# Mutational analysis of a minibinder against an EthD domain protein

## The starting interface

The starting design was a 66-residue helical minibinder set against an EthD domain-containing protein from Streptomycetaceae. All structures were modeled, and every statement about binding is a prediction drawn from those models, not a measurement.

Target sequence: MTPDVPRGQKCGDAVSWEDLVARYARADADELDAYTFSVIAGKTENEVIRAFGGDPEASRLMTFAEASDEQAAHIYKDYELLRVLTVDRRVITMECGYHGSIPEIARRTSADGGEFFSVYRSVNARYQVMHAVDGHVDGMFDPFELEDAAWMEPEPEVPSWAEGVAFHMETLCAESFALMERTMGVTIDPGWMDTALRTVLLASPSELFGQSEAAWLP

Starting binder: MSRQKRAAIEMIENAGDLDEKKEIMKGLSKIQLYQVIRIIELHADYFGPDVPRVVNDIYDYIAENF

Predicted structure:
């Protein structure tokens, strides 16, 4: 048994990679269908909302279940909701959709010296990790494909911020969240799913980018 | 080797035996079945001509059970 650690001092300073990944084990759960989480530094909450295509003046407080139910009630329309909060000068976005997986949004939210990181999972096992700095995407990859490449070619090229990370088929999303926390310096709290957070309706990608193919390219 | 990679190999090895394929899929979750599809399709040249049949069987299983 190790000596007692004073209350409130046992935090991320001593967290191993394995413990960090374990924190996010729920990210790989079957009951979570699809999501995109992002972390933005260097922009205000209102600036991020506008970059995602939302109106900061038209927000409501909703839990994840409430937002999901409202999206489901509009299933045949372009109806996407963004839940957002600010922690330690980082703006955190959460969605059932994929706005935060779009390179143009990463460029806009990281512009002028900012930083953006997102983790995306679809219902059919599509995954994405994306990072952008100062208006430029410096890495966008599917951790499934990196793990799968280890089957055939064990040393894939990765961005410097992903160096030393090994992805495993059962924990792809947990490892992606751990990488996001390591890179951006903020812990994602699973309890935010049950918290009523500021929620805005988003313009569709078609409304935001029209027919731009470049918006979807890193 | 991951469970999903092992399952992909076993599904192709049993391409002509639907009962055995169903037993393999029975132990996998919905997301894991989609992962198996991705593995098989990404390595289609390696897995050979049975790929379309096996992928269809997995989609059918997903539709029947989820």

Binder helix 3 supplied much of the interface, running from target N124 and A125 toward F144 and its acidic neighbors D142, E145, E147 and D148. The loop before this helix reached target D30, while the loop after it and binder helix 1 both met target W151. Each step introduced mutations into the parent sequence, meaning the best design up to that point.

## Helix 3 and the adjoining helix 1

Step 1 combined Y34W and Q35I. Binder Y34 had rested on target N124, while Q35 had touched target F144 and M169 and hydrogen-bonded to Y127 and the M169 backbone. The pair was disfavored by the calculation. W34 kept the N124 contact, but I35 only grazed its surroundings. Losing the amide's hydrogen bonds was a plausible cause, although the tryptophan may have contributed.

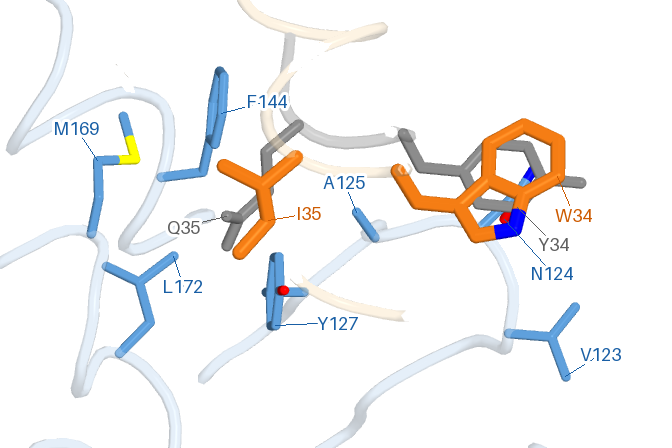
Q35I and Y34W near target N124, Y127 and M169, with old side chains in gray, new ones in orange and target residues in blue. Each close-up shows one of several predicted models, with close polar atoms joined by dashes; only those that persist from model to model count as bonds in the text.

Step 2 made S29T, R38A and L42F. Binder S29 had hydrogen-bonded to target D30, and L42 had lain against target F144. R38 had formed salt bridges with target D142 and E145 and a hydrogen bond to the A125 backbone. Predicted affinity was far lower, and the variant could not be placed reliably. Removal of the well-connected arginine was the likeliest reason, though it was not tested alone.

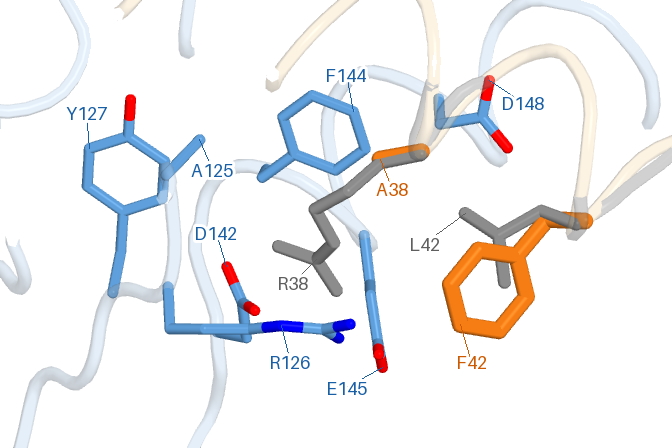
L42F and R38A, overlaid on the parent's pose, near target D142, F144 and E145.

Step 3 introduced K5H and K30R. Binder K5 had paired with target E147 and leaned on W151, whereas K30 had only brushed target D30. This variant came out ahead in the prediction and became the parent sequence. H5 stayed on W151 and hydrogen-bonded to target D148. R30 made a salt bridge with target D30 and hydrogen bonds to the D30 and V123 backbones. Arginine can donate hydrogen bonds in several directions, which may have outweighed its proximity to the positive target R121.

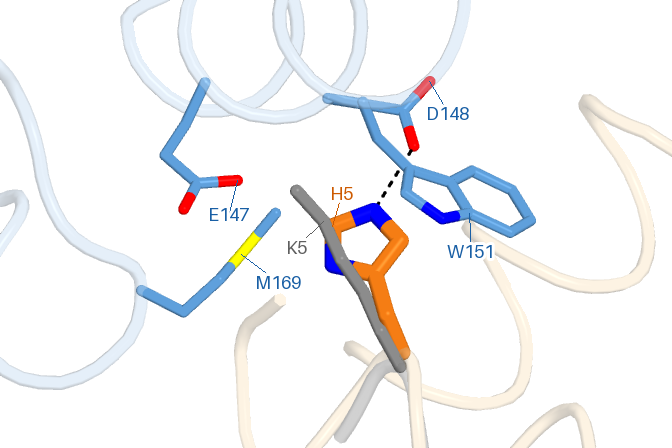
K5H beside target E147, D148 and W151.

In step 4, R3K changed a binder residue at the fringe of target E170, and L42R replaced the leucine on target F144. The combination was predicted to boost binding greatly, and both mutations were carried forward. K3 remained marginal, but R42 kept the F144 contact and added salt bridges to target E145 and D148. The gain probably arose there, since arginine offers a hydrocarbon stem to the ring and a positive tip to the acids.

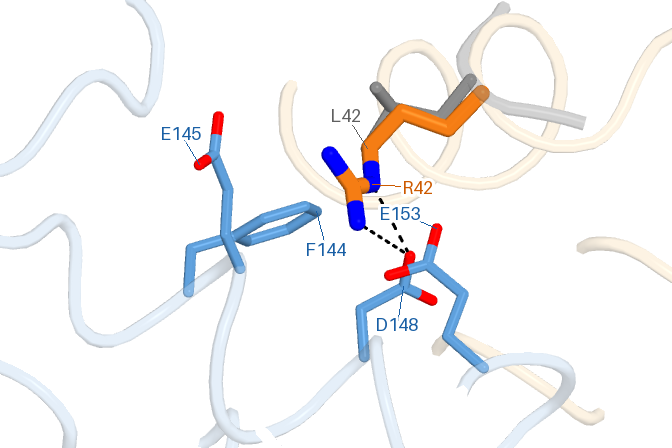
L42R with target F144, E145 and D148.

Step 5 brought together S29Y, R38I and Y46W. In the parent sequence, S29 bonded to target D30, R38 bridged target D142 and E145, and Y46 lay on target W151 and M152. The calculation strongly disfavored the variant and gave no dependable binding geometry. As in step 2, a nonpolar residue at binder position 38 could not pair with the acids, but both steps also altered S29, so the cause remained uncertain.

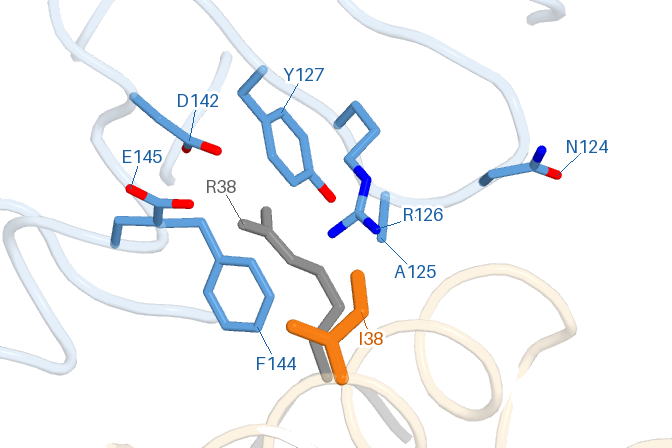
R38I among target R126, D142, F144 and E145.

## The N-terminus and the surface around target E147

Step 6 tested S2N and Y46K, at binder positions that had touched target M169 and the W151/M152 pair, respectively. Predicted affinity was essentially unchanged, and the parent sequence was retained. N2 hydrogen-bonded to target E147, while K46 kept only M152. Small gains and losses at the rim may have canceled.

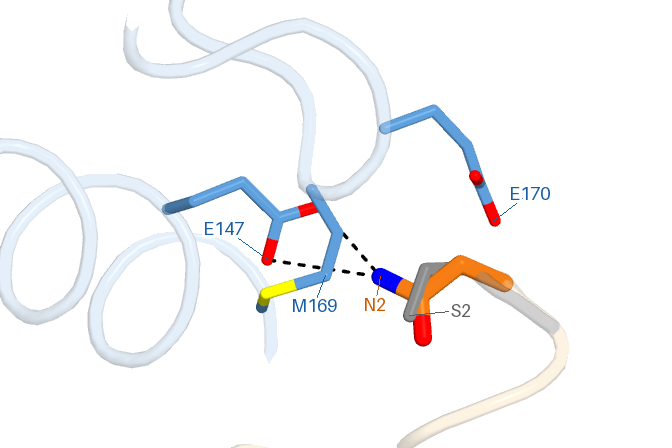
S2N near target E147, M169 and E170.

Step 7 comprised Q4E, R6K and I39R. Binder Q4 had contacted target M169, R6 had no lasting partner, and I39 had come to rest on target F144. The set was computed to be favorable and passed into the parent sequence. E4 stayed on M169 and K6 remained unengaged, whereas R39 formed salt bridges with target E147 and D148. Another positive charge on the acidic patch was the likely benefit, even though binder H5 lost its hydrogen bond to D148.

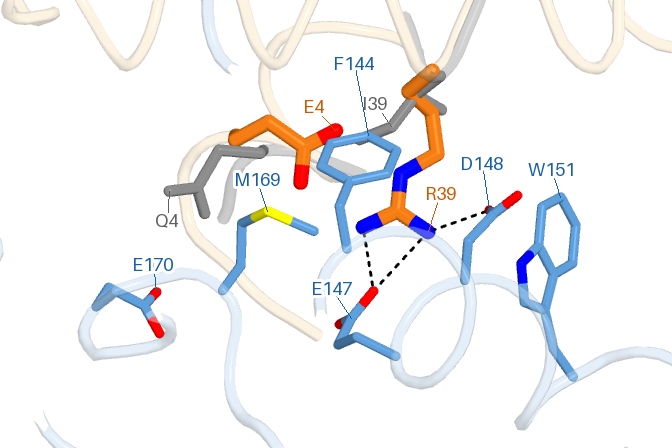
I39R and Q4E with target F144, E147, D148 and M169.

## Helix 3 from target D30 to D148

Step 8 applied R30K, Y34F and R39I. Binder R30 had by now engaged target D33 as well as the D30 and V123 backbones, Y34 sat on target N124, and R39 paired with target E147 and D148. The variant came out far behind in the prediction. F34 preserved its contact, but K30 scarcely reached D30 and I39 exchanged its salt bridges for contact with target F144. The two reversions therefore seemed more responsible than the missing hydroxyl.

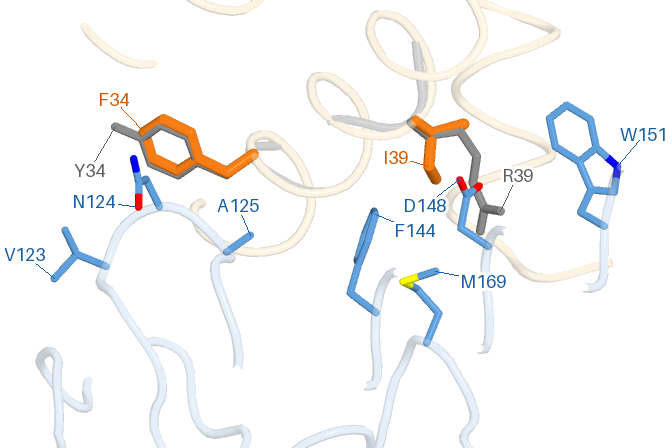
R39I and Y34F with target N124, F144 and D148.

Step 9 paired I31M with R42E. Binder I31 had touched target A125 and made a backbone hydrogen bond with target D30, and R42 had bridged target E145 and D148. The mutations were predicted to diminish binding sharply. M31 spread over target R121, V123 and A125. E42 found a salt bridge with target R126 but lay close to D148, suggesting that charge reversal cost more than the new contacts returned.

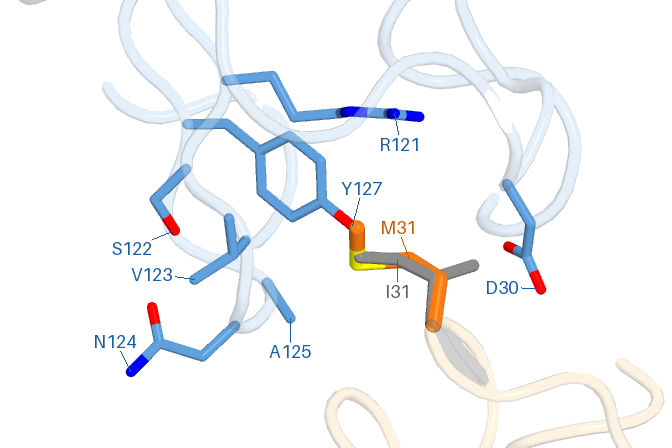
I31M beside target R121, V123 and A125.

In step 10, I31K replaced the binder isoleucine on target A125, and R39E replaced the partner of target E147 and D148. The result was computed to be highly unfavorable, and no trustworthy arrangement of the complex emerged. Glutamate would be expected to repel those acids, and lysine would bring charge to a nonpolar contact near target R121. Either could have been responsible.

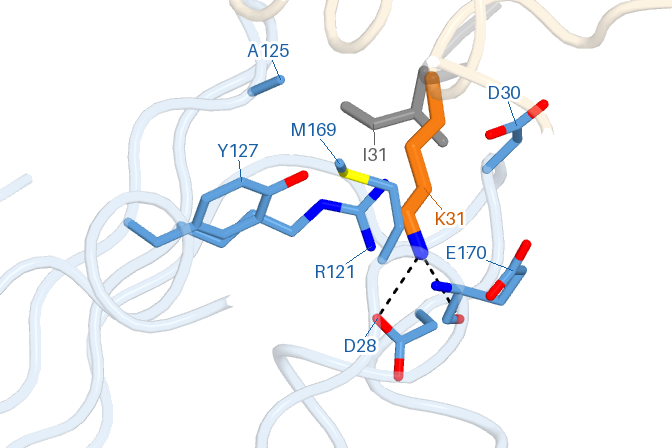
I31K near target D30, R121 and A125.

Step 11 made H5N, Q35H and R39K. Binder H5 had leaned on target W151, Q35 had bonded to target Y127 and the M169 backbone, and R39 had paired with target E147 and D148. Predicted affinity fell steeply. Yet N5 still touched W151, H35 still bonded to Y127, and K39 kept both salt bridges. The bond to the M169 backbone disappeared, as did the one from binder I31 to target D30, but the contacts did not fully explain so large a drop.

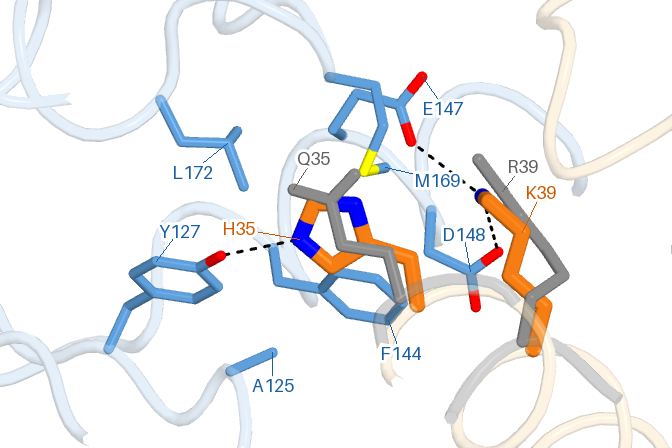
Q35H and R39K with target Y127, E147, D148 and M169.

## The end of helix 3 and the following loop

Step 12 introduced R38Q and R42P, replacing binder arginines that together had paired with target D142, E145 and D148. The variant was heavily disfavored by the calculation, and its position on the target was unresolved. Neither replacement carried a charge, and proline, which lacks a backbone amide hydrogen, may also have distorted the helix.

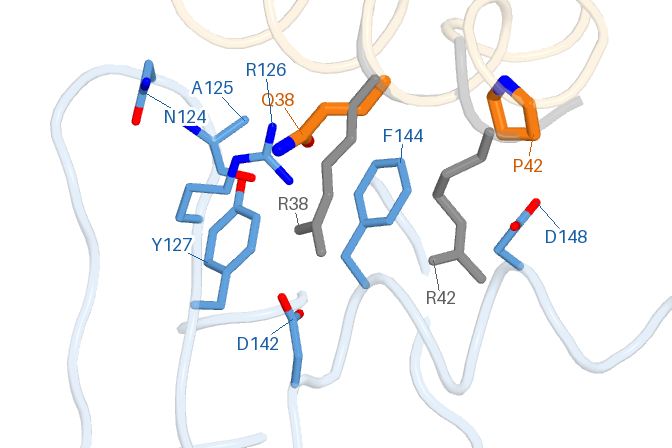
R38Q and R42P, overlaid on the parent's pose, near target D142, F144 and D148.

Step 13 combined S2Y, H5M and R42N. These binder residues had contacted target M169, W151 and the F144/E145/D148 cluster, respectively. Predicted affinity was much lower. Y2 lay across target E147, W151, H168 and M169, M5 had no stable partner, and N42 hydrogen-bonded to E145 and D148. Neutral hydrogen bonds were probably a poor substitute for salt bridges, although binder E4 also came near the like-charged target E147.

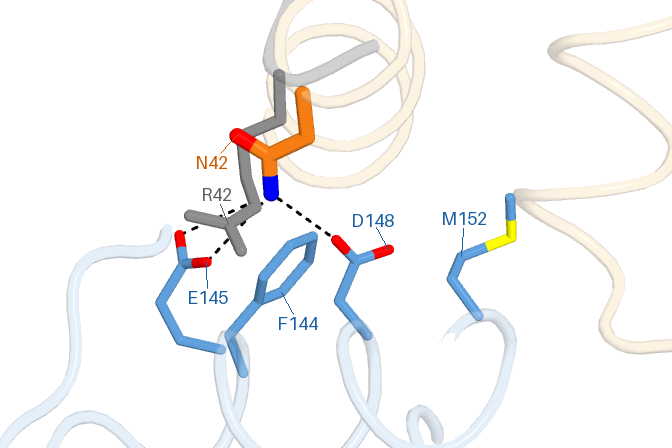
R42N with target F144, E145 and D148.

Step 14 consisted of S29D, R39K and R42P. Binder S29 had bonded to target D30, and the two arginines had covered target E145, E147 and D148. The prediction placed this variant far behind the parent sequence. K39 retained its salt bridges, but P42 made no persistent contact, D29 faced the like charge of target D30, and binder I31 lost its contacts. The interface appeared to suffer at both ends of helix 3.

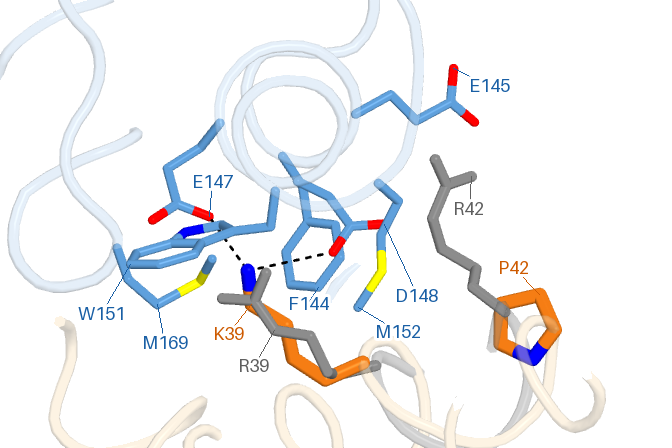
R39K and R42P near target F144, E145, E147 and D148.

Step 15 tested R39Y and H43L. Binder R39 had paired with target E147 and D148, while H43 had hydrogen-bonded to D148 and nestled against target W151 and M152. The pair was computed to be strongly unfavorable. Y39 touched target F144 and M169 and hydrogen-bonded to E147, but L43 disengaged and binder H5 left W151. The added aromatic contact apparently did not offset the lost charge and the lost hold on W151.

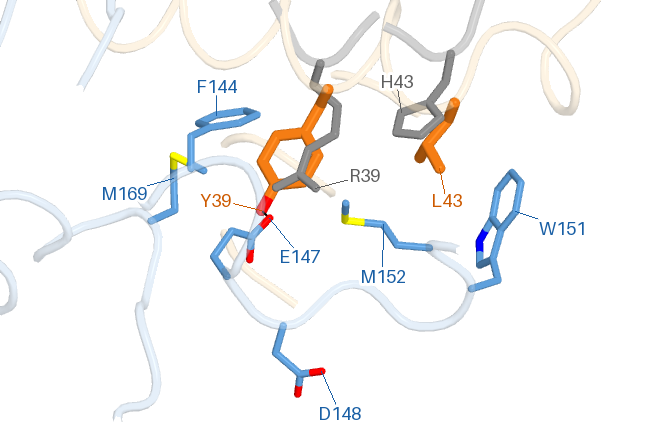
R39Y and H43L with target E147, D148, W151 and M152.

## The interface as a whole

The best design was the product of step 7, which carried R3K, Q4E, K5H, R6K, K30R, I39R and L42R. Its predicted affinity was far higher than that of the starting design, and its interface was modeled with confidence.

Final binder: MSKEHKAAIEMIENAGDLDEKKEIMKGLSRIQLYQVIRRIERHADYFGPDVPRVVNDIYDYIAENF

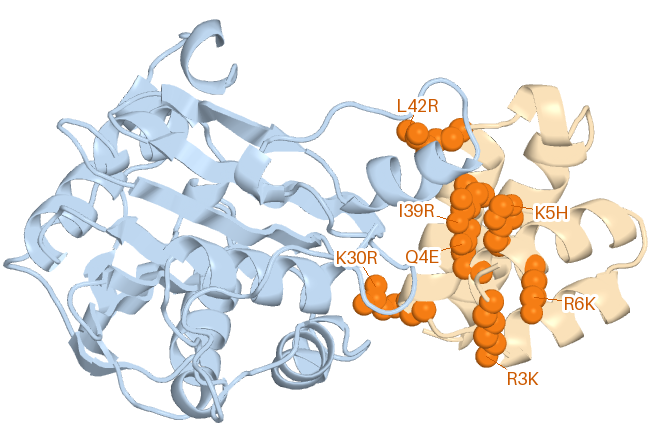
The final complex, with the target in pale blue, the binder in pale orange and side chains that differ from the start as orange spheres.

The predictions favored a binder helix that presented arginines at positions 38, 39 and 42 to the acidic patch around target F144. At the other end of that helix, they favored an arginine at binder position 30 to reach target D33 and nearby backbone, flanked by the small polar S29 and the nonpolar I31. Binder Q35 supplied hydrogen bonds to target Y127 and M169, and histidines at binder positions 5 and 43 met target W151. Binder positions 2 and 46 appeared more tolerant.

The calculation disfavored variants that placed acids at binder positions 29, 39 or 42, put proline at 42, replaced Q35 or H43, or exchanged any of the three central arginines for a neutral residue. Lysine at 39 preserved the salt bridges but occurred only in disfavored combinations. Because every step changed several residues, these preferences remain inferences. Together they suggest that the predictions favored matched charges and well-placed hydrogen bonds over added hydrophobic bulk.